# Nanobody mutations against a bacterial DUF4258 domain-containing protein

Target, a bacterial DUF4258 domain-containing protein: MHSHRFDRPIRITAHARNRMIERGIDEILLQDLIETGEVRHKDDRRLWIAKCYPQRNDNLVCAAAALESALVIKTLMHHFSWEKKP

Starting nanobody: EVQLVESGGGLVEAGGSLRLSCVASGLTFDTYTMAWFRQVPGQEREFVSHIGPSSGSTYYADSVKGRFTISRDNAKNAMYLQMNELKPDDTAVYYCAAARLGRRNLDTPAAYDFWGQGTQVTVSS

Predicted structure:
């Protein structure tokens, strides 16, 4: 997997893959989320990417990621809201 | 604090060349899109070129394509603009700008988080 938006390979952690299985998120959806979702940065390296998928009942779908030599997908969340704080 | 410092501006005759530099500090340079904009007094800032963290991800305004080359050196926290075949219409203040990755509309000033103070380029006929 490669991101044109972030100009680097996409690397998915074992934890993130487990969350994808649990939450019915495949690589096609994840690729779309990364390339077209709303991005918010925590700092220069850490970011969230979220998007609404009308066909789903668990919106928003959000990836937490880090910018390294790859875009590292740390986890996937659902029922995500920008206004909720962890 | 983030600082972007441009240099290399000056007076040059039409058909001549200049090389602009921008040195960045206070940011993680390899996580930023870097750009050049230019501005004539009384006008809005005009997009010139942007470059992603990899030097292969370049884009140019139509008015400068083929004459200007953007590049970066991540080891030096520096970005460059080689300007060839300069025309009087290229006369402007040139600004270095930086945006965190994933921004849209990178040809607009609103996409950019940090700006330099600018360097004057004057092309005489």
């Amino acid at each position: 997997m490669h991101s044109h938006r972030f100009d680097r390979p996409i690397r998915i952690t074992a934890h993130a893959r487990n969350r994808m299985i649990e939450r019915g998120i495949d690589e096609i959806l994840l690729q779309d989320l990364i390339e077209t979702g709303e991005v918010r940065h925590k700092d220069d390296r850490r970011l969230w990417i979220a998007k609404c998928y009308p066909q789903r009942n668990d919106n928003l779908v959000c990836a937490a990621a880090a910018l390294e030599s790859a875009l590292v997908i740390k986890t996937l969340m659902h029922h995500f809201s920008w206004e909720k704080k962890p | 604090e983030v600082q972007l410092v441009e240099s290399g501006g000056g007076l040059v005759e039409a058909g001549g060349s200049l090389r602009l530099s921008c040195v960045a500090s206070g940011l993680t340079f390899d996580t930023y899109t870097m750009a050049w904009f230019r501005q004539v007094p009384g006008q809005e800032r005009e997009f010139v070129s942007h470059i992603g963290p990899s030097s292969g991800s370049t884009y140019y305004a139509d008015s400068v394509k083929g004459r200007f080359t953007i590049s970066r050196d991540n080891a030096k926290n520096a970005m460059y603009l080689q300007m060839n075949e300069l025309k009087p219409d290229d006369t402007a203040v040139y600004y270095c700008a930086a945006a965190r990755l994933g921004r849209r509309n990178l040809d607009t000033p609103a996409a950019y988080d940090f700006w330099g103070q600018g360097t004057q380029v004057t092309v005489s006929s």

The site combines the target's N-terminal stretch, His4 to Arg8, with a patch formed by its strand residues Val39, His41 and Leu67 and its Asp43–Arg45 loop. Numbering is sequential along each chain, and residues belong to the nanobody unless assigned to the target.

At the start, Thr28, Thr31 and Tyr32 of CDR1 hydrogen-bond to target Asp44, while Asp30 forms a salt bridge with target Arg45. CDR2 reaches target Asp7 through Ser57, and CDR3 lays Arg100, Leu101 and Gly102 across the site. All structures and outcomes here are computational predictions assessed at the interface, not measurements.

## CDR3 and its neighbouring loops

The first mutant has threonine in place of Ser54 and serine in place of Arg100, and its predicted affinity is far lower than the starting design's. Ser54 in CDR2 only grazes target Asp7, whereas Arg100 rests against target His41 and Asp43 and forms a salt bridge with target Asp44. Serine has neither the reach nor the charge for that role, a plausible cause, although the mutant yields no reliable pose to inspect.

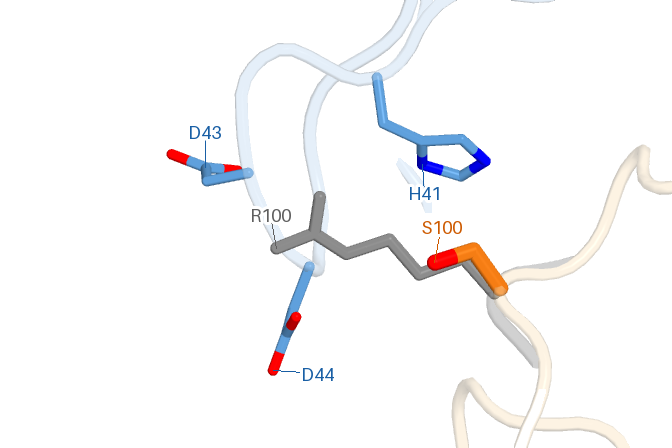
Serine in place of Arg100, overlaid on the earlier pose, with the old side chain gray, the new one orange, and target His41, Asp43 and Asp44 blue. Each close-up shows one of several predicted models, with close polar atoms joined by dashes; only those that persist from model to model count as bonds in the text.

With arginine in place of Tyr32 and phenylalanine in place of Leu101, predicted affinity is sharply down. Tyr32 hydrogen-bonds to target Asp44, while Leu101 sits against target Phe6 and Leu67 and bonds through its backbone to target His41. The mutant cannot be placed with confidence. A rigid ring may fit the leucine's spot poorly, but either mutation could be responsible.

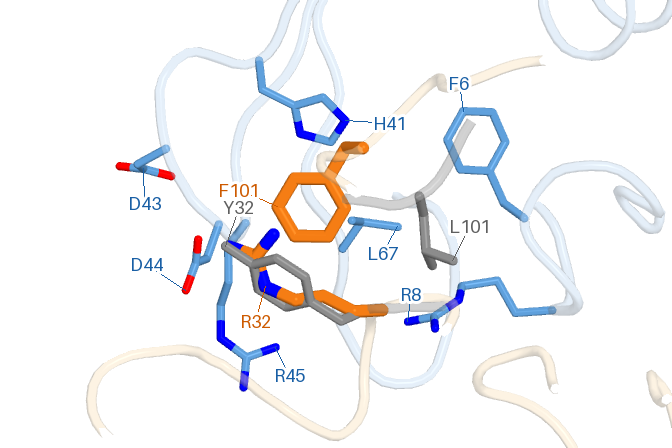
Arginine in place of Tyr32 and phenylalanine in place of Leu101, overlaid on the earlier pose near target Phe6, His41, Asp44 and Leu67.

Binding-wise, the mutant with glycine in place of Ser57 and alanine in place of Gly102 is predicted to be severely impaired. Glycine lacks the hydroxyl that Ser57 offers target Asp7, and an added methyl might disturb the backbone hydrogen bond from Gly102 to target Arg5. No dependable complex emerges to test either idea, and the starting design remains the running best.

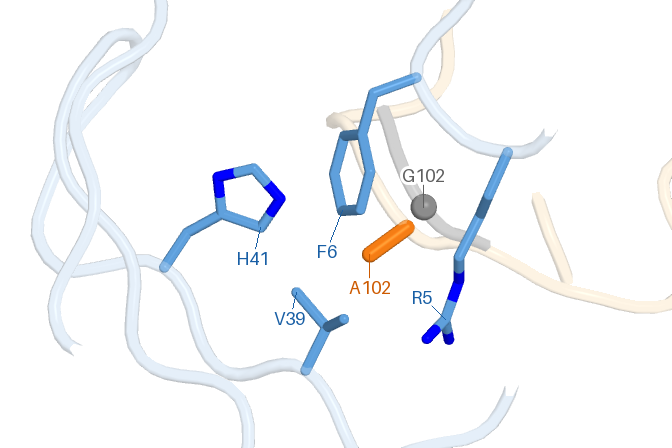
Alanine in place of Gly102, overlaid on the earlier pose near target Arg5, Phe6, Val39 and His41.

## CDR1 and CDR2 at target Asp44 and Asp7

Leucine in place of Thr28, with glycine in place of Ala99, gives a higher predicted affinity than the running best, and both are carried forward. Leu28 gives up threonine's side-chain hydrogen bond to target Asp44 but keeps the backbone bond and the packing. Asp30 and Thr31 lose their contacts with target Arg45, and position 99 in CDR3 has no stable contact before or after. These contacts do not explain the gain.

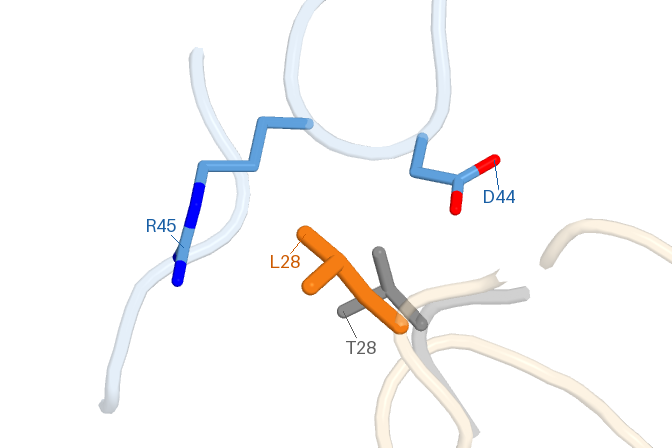
Leucine in place of Thr28, beside target Asp44 and Arg45.

For isoleucine in place of Ser54 and arginine in place of Gly56, predicted affinity is up, and this mutant becomes the running best. Ser54, which by now hydrogen-bonds to target Asp7, gives way to a residue that bonds to it through the backbone and leans on target Arg8. Neighbouring Ser55 gains backbone and side-chain hydrogen bonds to target Asp7, which Arg56 only brushes. CDR2 may be better seated as a whole, though neither mutation can be credited alone.

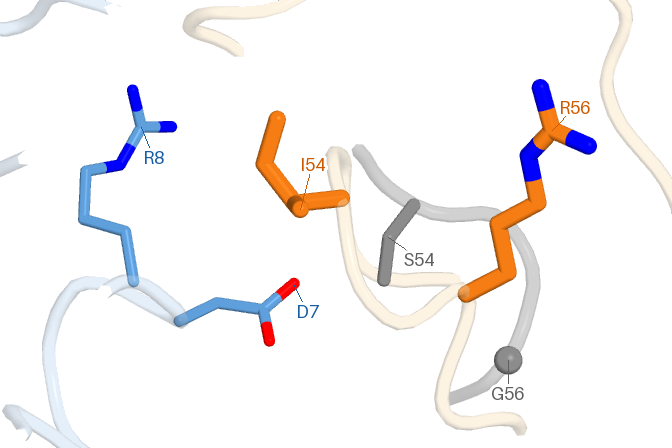
Isoleucine in place of Ser54 and arginine in place of Gly56, beside target Asp7 and Arg8.

Modelled binding with phenylalanine in place of Leu28 and tryptophan in place of Tyr32 is greatly impaired. In the running best, both positions lie against target Asp44 and hydrogen-bond to it, and Leu28 also meets target Arg45. Larger rings may crowd this loop, and tryptophan lacks tyrosine's hydroxyl, but the mutant's pose is too uncertain to tell.

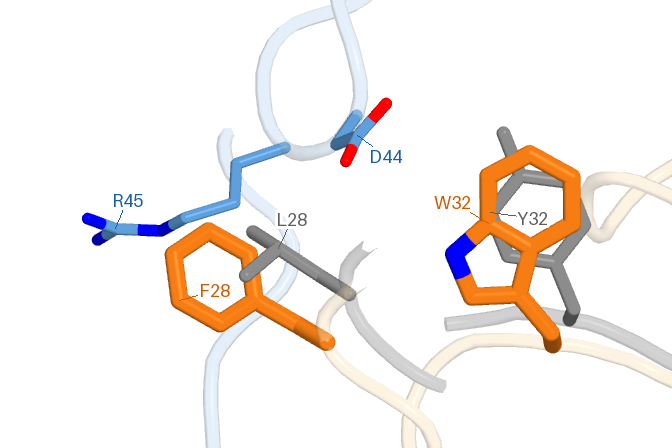
Phenylalanine in place of Leu28 and tryptophan in place of Tyr32, beside target Asp44 and Arg45.

With arginine in place of Gly52, computed affinity is higher than that of the running best, and the mutation is kept. The glycine hardly reaches target Asp7. Arginine lies along that residue and hydrogen-bonds to the backbone of target His4 and Arg5. As the only mutation, it earns the credit, probably because its long side chain carries hydrogen-bond donors out to carbonyls that glycine cannot reach.

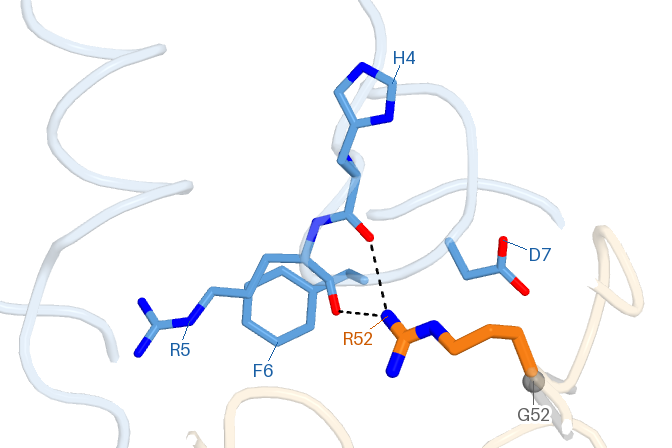
Arginine in place of Gly52, beside target His4, Arg5, Phe6 and Asp7.

## The CDR2 turn and the length of CDR3

Tyrosine in place of Pro53, with isoleucine in place of Leu101, sends predicted affinity steeply down. Pro53 rests on target Asp7 and may hold the CDR2 turn in shape. Isoleucine stays hydrophobic but branches nearer the backbone than leucine, which could spoil the fit against target Phe6 and Leu67. With no trustworthy pose, both explanations remain open.

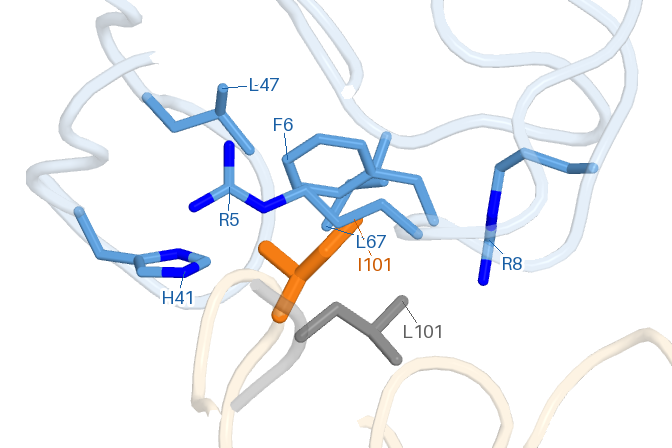
Isoleucine in place of Leu101, overlaid on the earlier pose near target Phe6, His41, Leu47 and Leu67.

Binding-wise, the mutant with asparagine in place of Ile54 and leucine in place of Arg104 is predicted to be impaired. Asn54 keeps isoleucine's contacts with target Asp7 and even adds a hydrogen bond to that residue's backbone. Arg104, which meets target Thr36 in the starting design, has no lasting contact by now, and neither does its replacement. The contacts leave the decline unexplained.

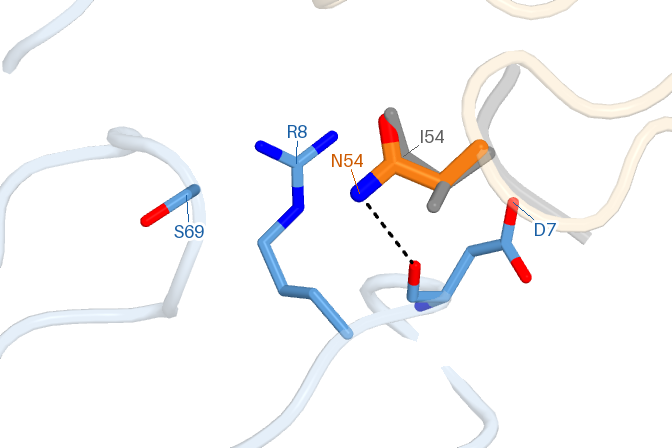
Asparagine in place of Ile54, beside target Asp7, Arg8 and Ser69.

Serine in place of Ala110 gives about the same predicted affinity as the running best. Neither residue engages the target steadily from this part of CDR3, so the added hydroxyl presumably has no partner there. Alanine stays.

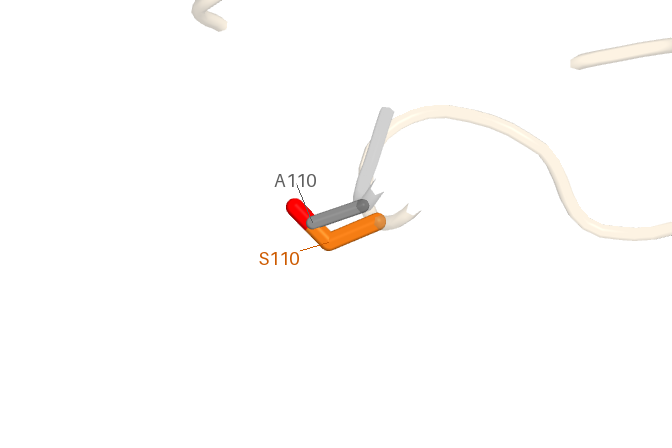
Serine in place of Ala110, with no target residue near enough to be drawn.

With alanine in place of Pro53 and phenylalanine in place of Ile54, predicted affinity is down. Ala53 only skims target Asp7 and Arg8, losing proline's packing. Phe54 keeps isoleucine's contacts and extends onto target Arg8, but Asp30 loses its backbone hydrogen bond to that same residue. The extra aromatic contact apparently fails to offset the losses.

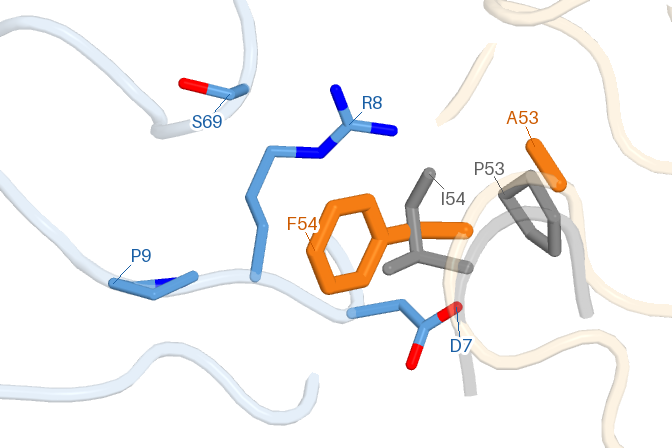
Alanine in place of Pro53 and phenylalanine in place of Ile54, beside target Asp7, Arg8, Pro9 and Ser69.

Arginine in place of Leu28, with tyrosine in place of Ile54, leaves modelled binding impaired. Both retain the earlier contacts, and Tyr54 spreads onto target Arg8 and Pro9. Arg28, however, brings a positive charge close to target Arg45. Repulsion is a reasonable suspect, although the ring at position 54 may contribute too.

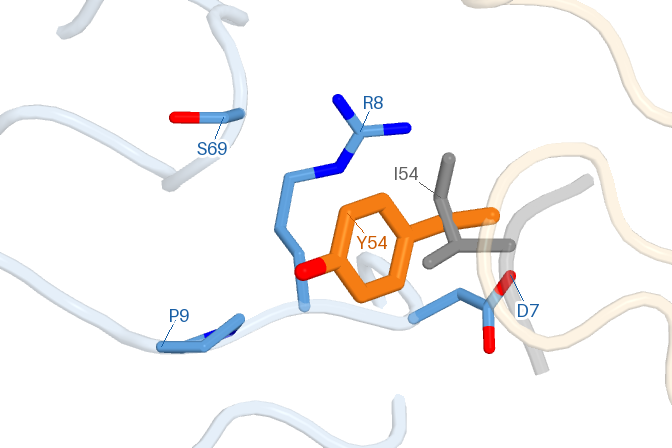
Tyrosine in place of Ile54, beside target Asp7, Arg8, Pro9 and Ser69.

## The target His41 patch and the loops around it

With lysine in place of Arg100 and alanine in place of Leu101, predicted affinity is far lower than that of the running best. The nanobody adopts a different pose, in which Lys100 forms a salt bridge with target Asp7 instead of target Asp44. Ala101 still meets target Leu67 but loses target Phe6 and His41. Keeping a positive charge seems insufficient to hold the original arrangement, at least when the leucine is also trimmed.

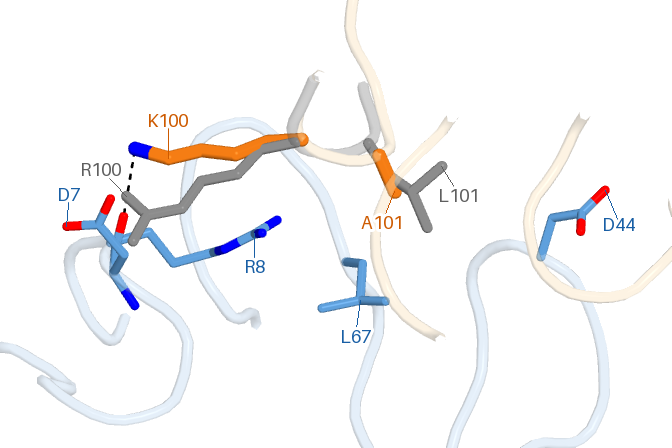
Lysine in place of Arg100 and alanine in place of Leu101, with the old binder overlaid on the new pose near target Asp7, Arg8, Asp44 and Leu67.

For threonine in place of Arg100 alone, predicted affinity is sharply down. No convincing pose is found, and this time the loss traces to a single position. A short, neutral side chain probably cannot stretch across target His41 and Asp43, and it has no charge to pair with target Asp44.

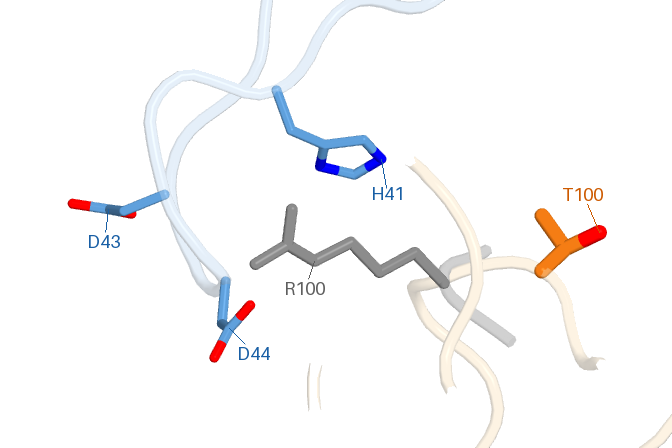
Threonine in place of Arg100, beside target His41, Asp43 and Asp44.

Binding-wise, the mutant with lysine in place of Ser57 is predicted to be essentially unchanged. The serine's initial hydrogen bond to target Asp7 is already absent from the running best, and lysine finds no regular partner either. This may be why the added charge matters so little. Serine is retained.

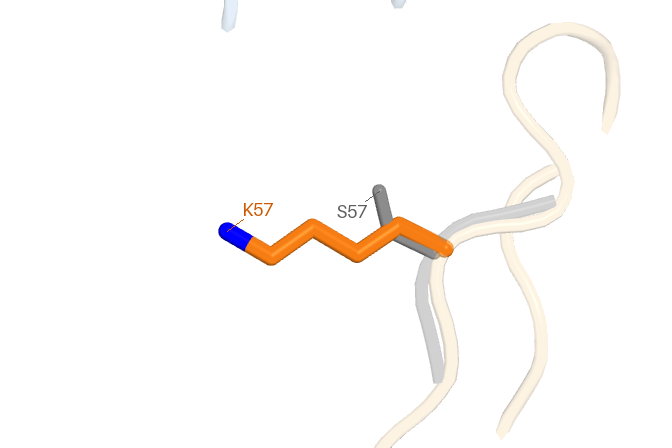
Lysine in place of Ser57, with no target residue close enough to show.

Tryptophan in place of Pro53, with alanine in place of Leu101, gives a far lower computed affinity than the running best. Despite its size, Trp53 scarcely meets target Asp7. Ala101 keeps leucine's partners, though with less hydrophobic surface to offer them. Ile54 gains packing against target Arg8 as Asp30 loses its bond there, and Arg100 trades packing on target Asp43 for a hydrogen bond to its backbone. Poorer packing at either mutated position could account for the drop.

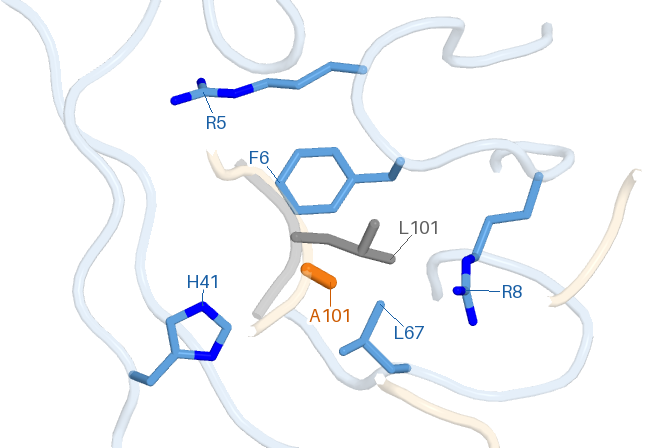
Alanine in place of Leu101, beside target Arg5, Phe6, Arg8, His41 and Leu67.

With glutamate in place of Leu28 and histidine in place of Pro53, predicted affinity is heavily down. The mutant has no reliable placement, so its contacts are unknown. Glutamate might pair with target Arg45 but would also sit by the like-charged target Asp44, while histidine removes proline's backbone restraint next to target Asp7.

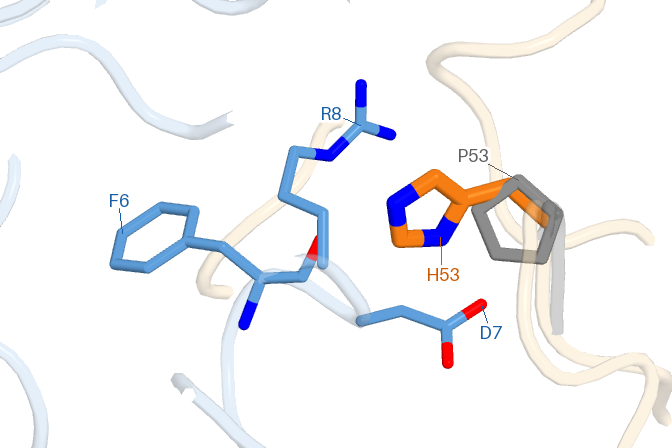
Histidine in place of Pro53, overlaid on the earlier pose near target Phe6, Asp7 and Arg8.

Expected binding with tyrosine in place of Leu27 and isoleucine in place of Pro53 is severely impaired. Leu27 in CDR1 makes only glancing contact with target Asp44, whereas Pro53 sits against target Asp7. The complex cannot be modelled confidently. The outcome fits a preference for proline, though tyrosine could also be reshaping CDR1.

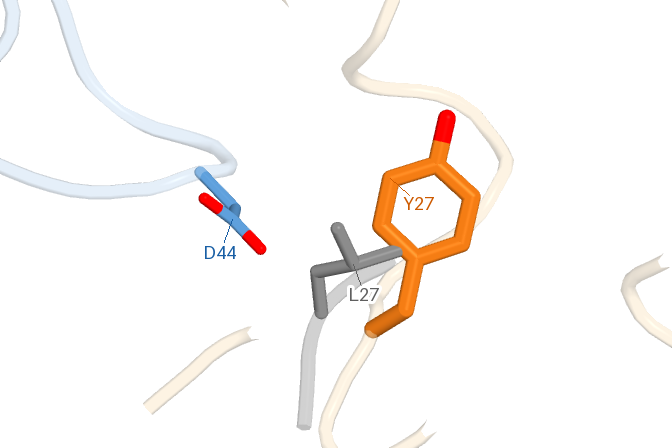
Tyrosine in place of Leu27, overlaid on the earlier pose near target Asp44.

With glutamine in place of Arg52 and histidine in place of Arg100, predicted affinity is lower than that of the running best. Gln52 still rests on target Asp7 but drops the hydrogen bonds to target His4 and Arg5. His100 stays against target His41, losing target Asp43 and the salt bridge to target Asp44. Both replacements are shorter and largely uncharged, which likely explains the missing contacts.

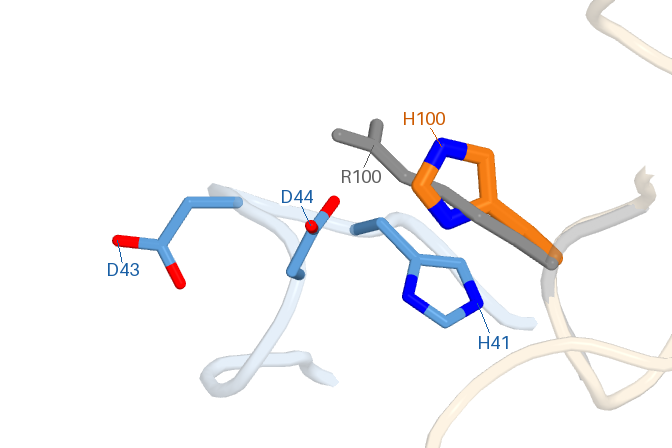
Histidine in place of Arg100, beside target His41, Asp43 and Asp44.

## The whole interface

The best design overall has leucine in place of Thr28, arginine in place of Gly52, isoleucine in place of Ser54, arginine in place of Gly56 and glycine in place of Ala99. It is predicted to bind far better than the starting design, and its interface is modelled with confidence.

Final nanobody: EVQLVESGGGLVEAGGSLRLSCVASGLLFDTYTMAWFRQVPGQEREFVSHIRPISRSTYYADSVKGRFTISRDNAKNAMYLQMNELKPDDTAVYYCAAGRLGRRNLDTPAAYDFWGQGTQVTVSS

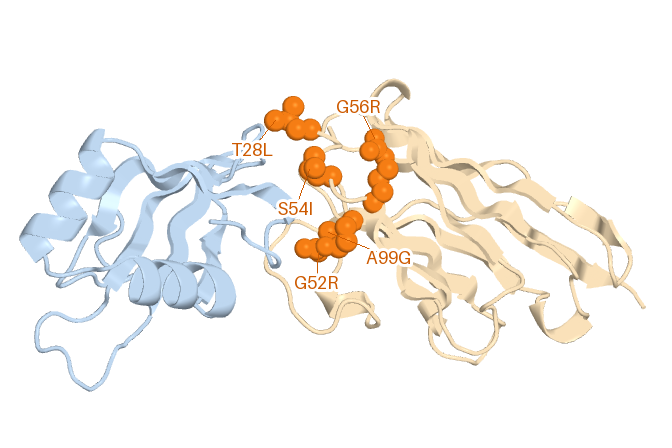
The final complex, with the target pale blue, the nanobody pale orange and the side chains that differ from the start as orange spheres.

In CDR3, the predictions favor a long, positive arginine at position 100, spanning target His41, Asp43 and Asp44. Beside it they favor a hydrophobic leucine at 101 against target Phe6 and Leu67, and a glycine at 102 whose backbone bonds to target Arg5. In CDR1, the favored arrangement holds target Asp44 through Tyr32 and the backbone of an uncharged Leu28.

In CDR2, they favor arginine at 52 to reach the backbone of target His4 and Arg5, followed by a rigid Pro53, an aliphatic Ile54 and a hydrogen-bonding Ser55 around target Asp7. The cases for Arg52 and Arg100 are the clearest, because single mutations isolate them. The others rest on paired mutations or on contacts alone.

The predictions argue against replacing Pro53, Arg100 or Leu101, even with a close chemical relative. More tentatively, they disfavor charged or aromatic residues at 28, rings at 54, and arginine or tryptophan at 32. Lysine at 57 and serine at 110 are tolerated but offer no clear predicted gain.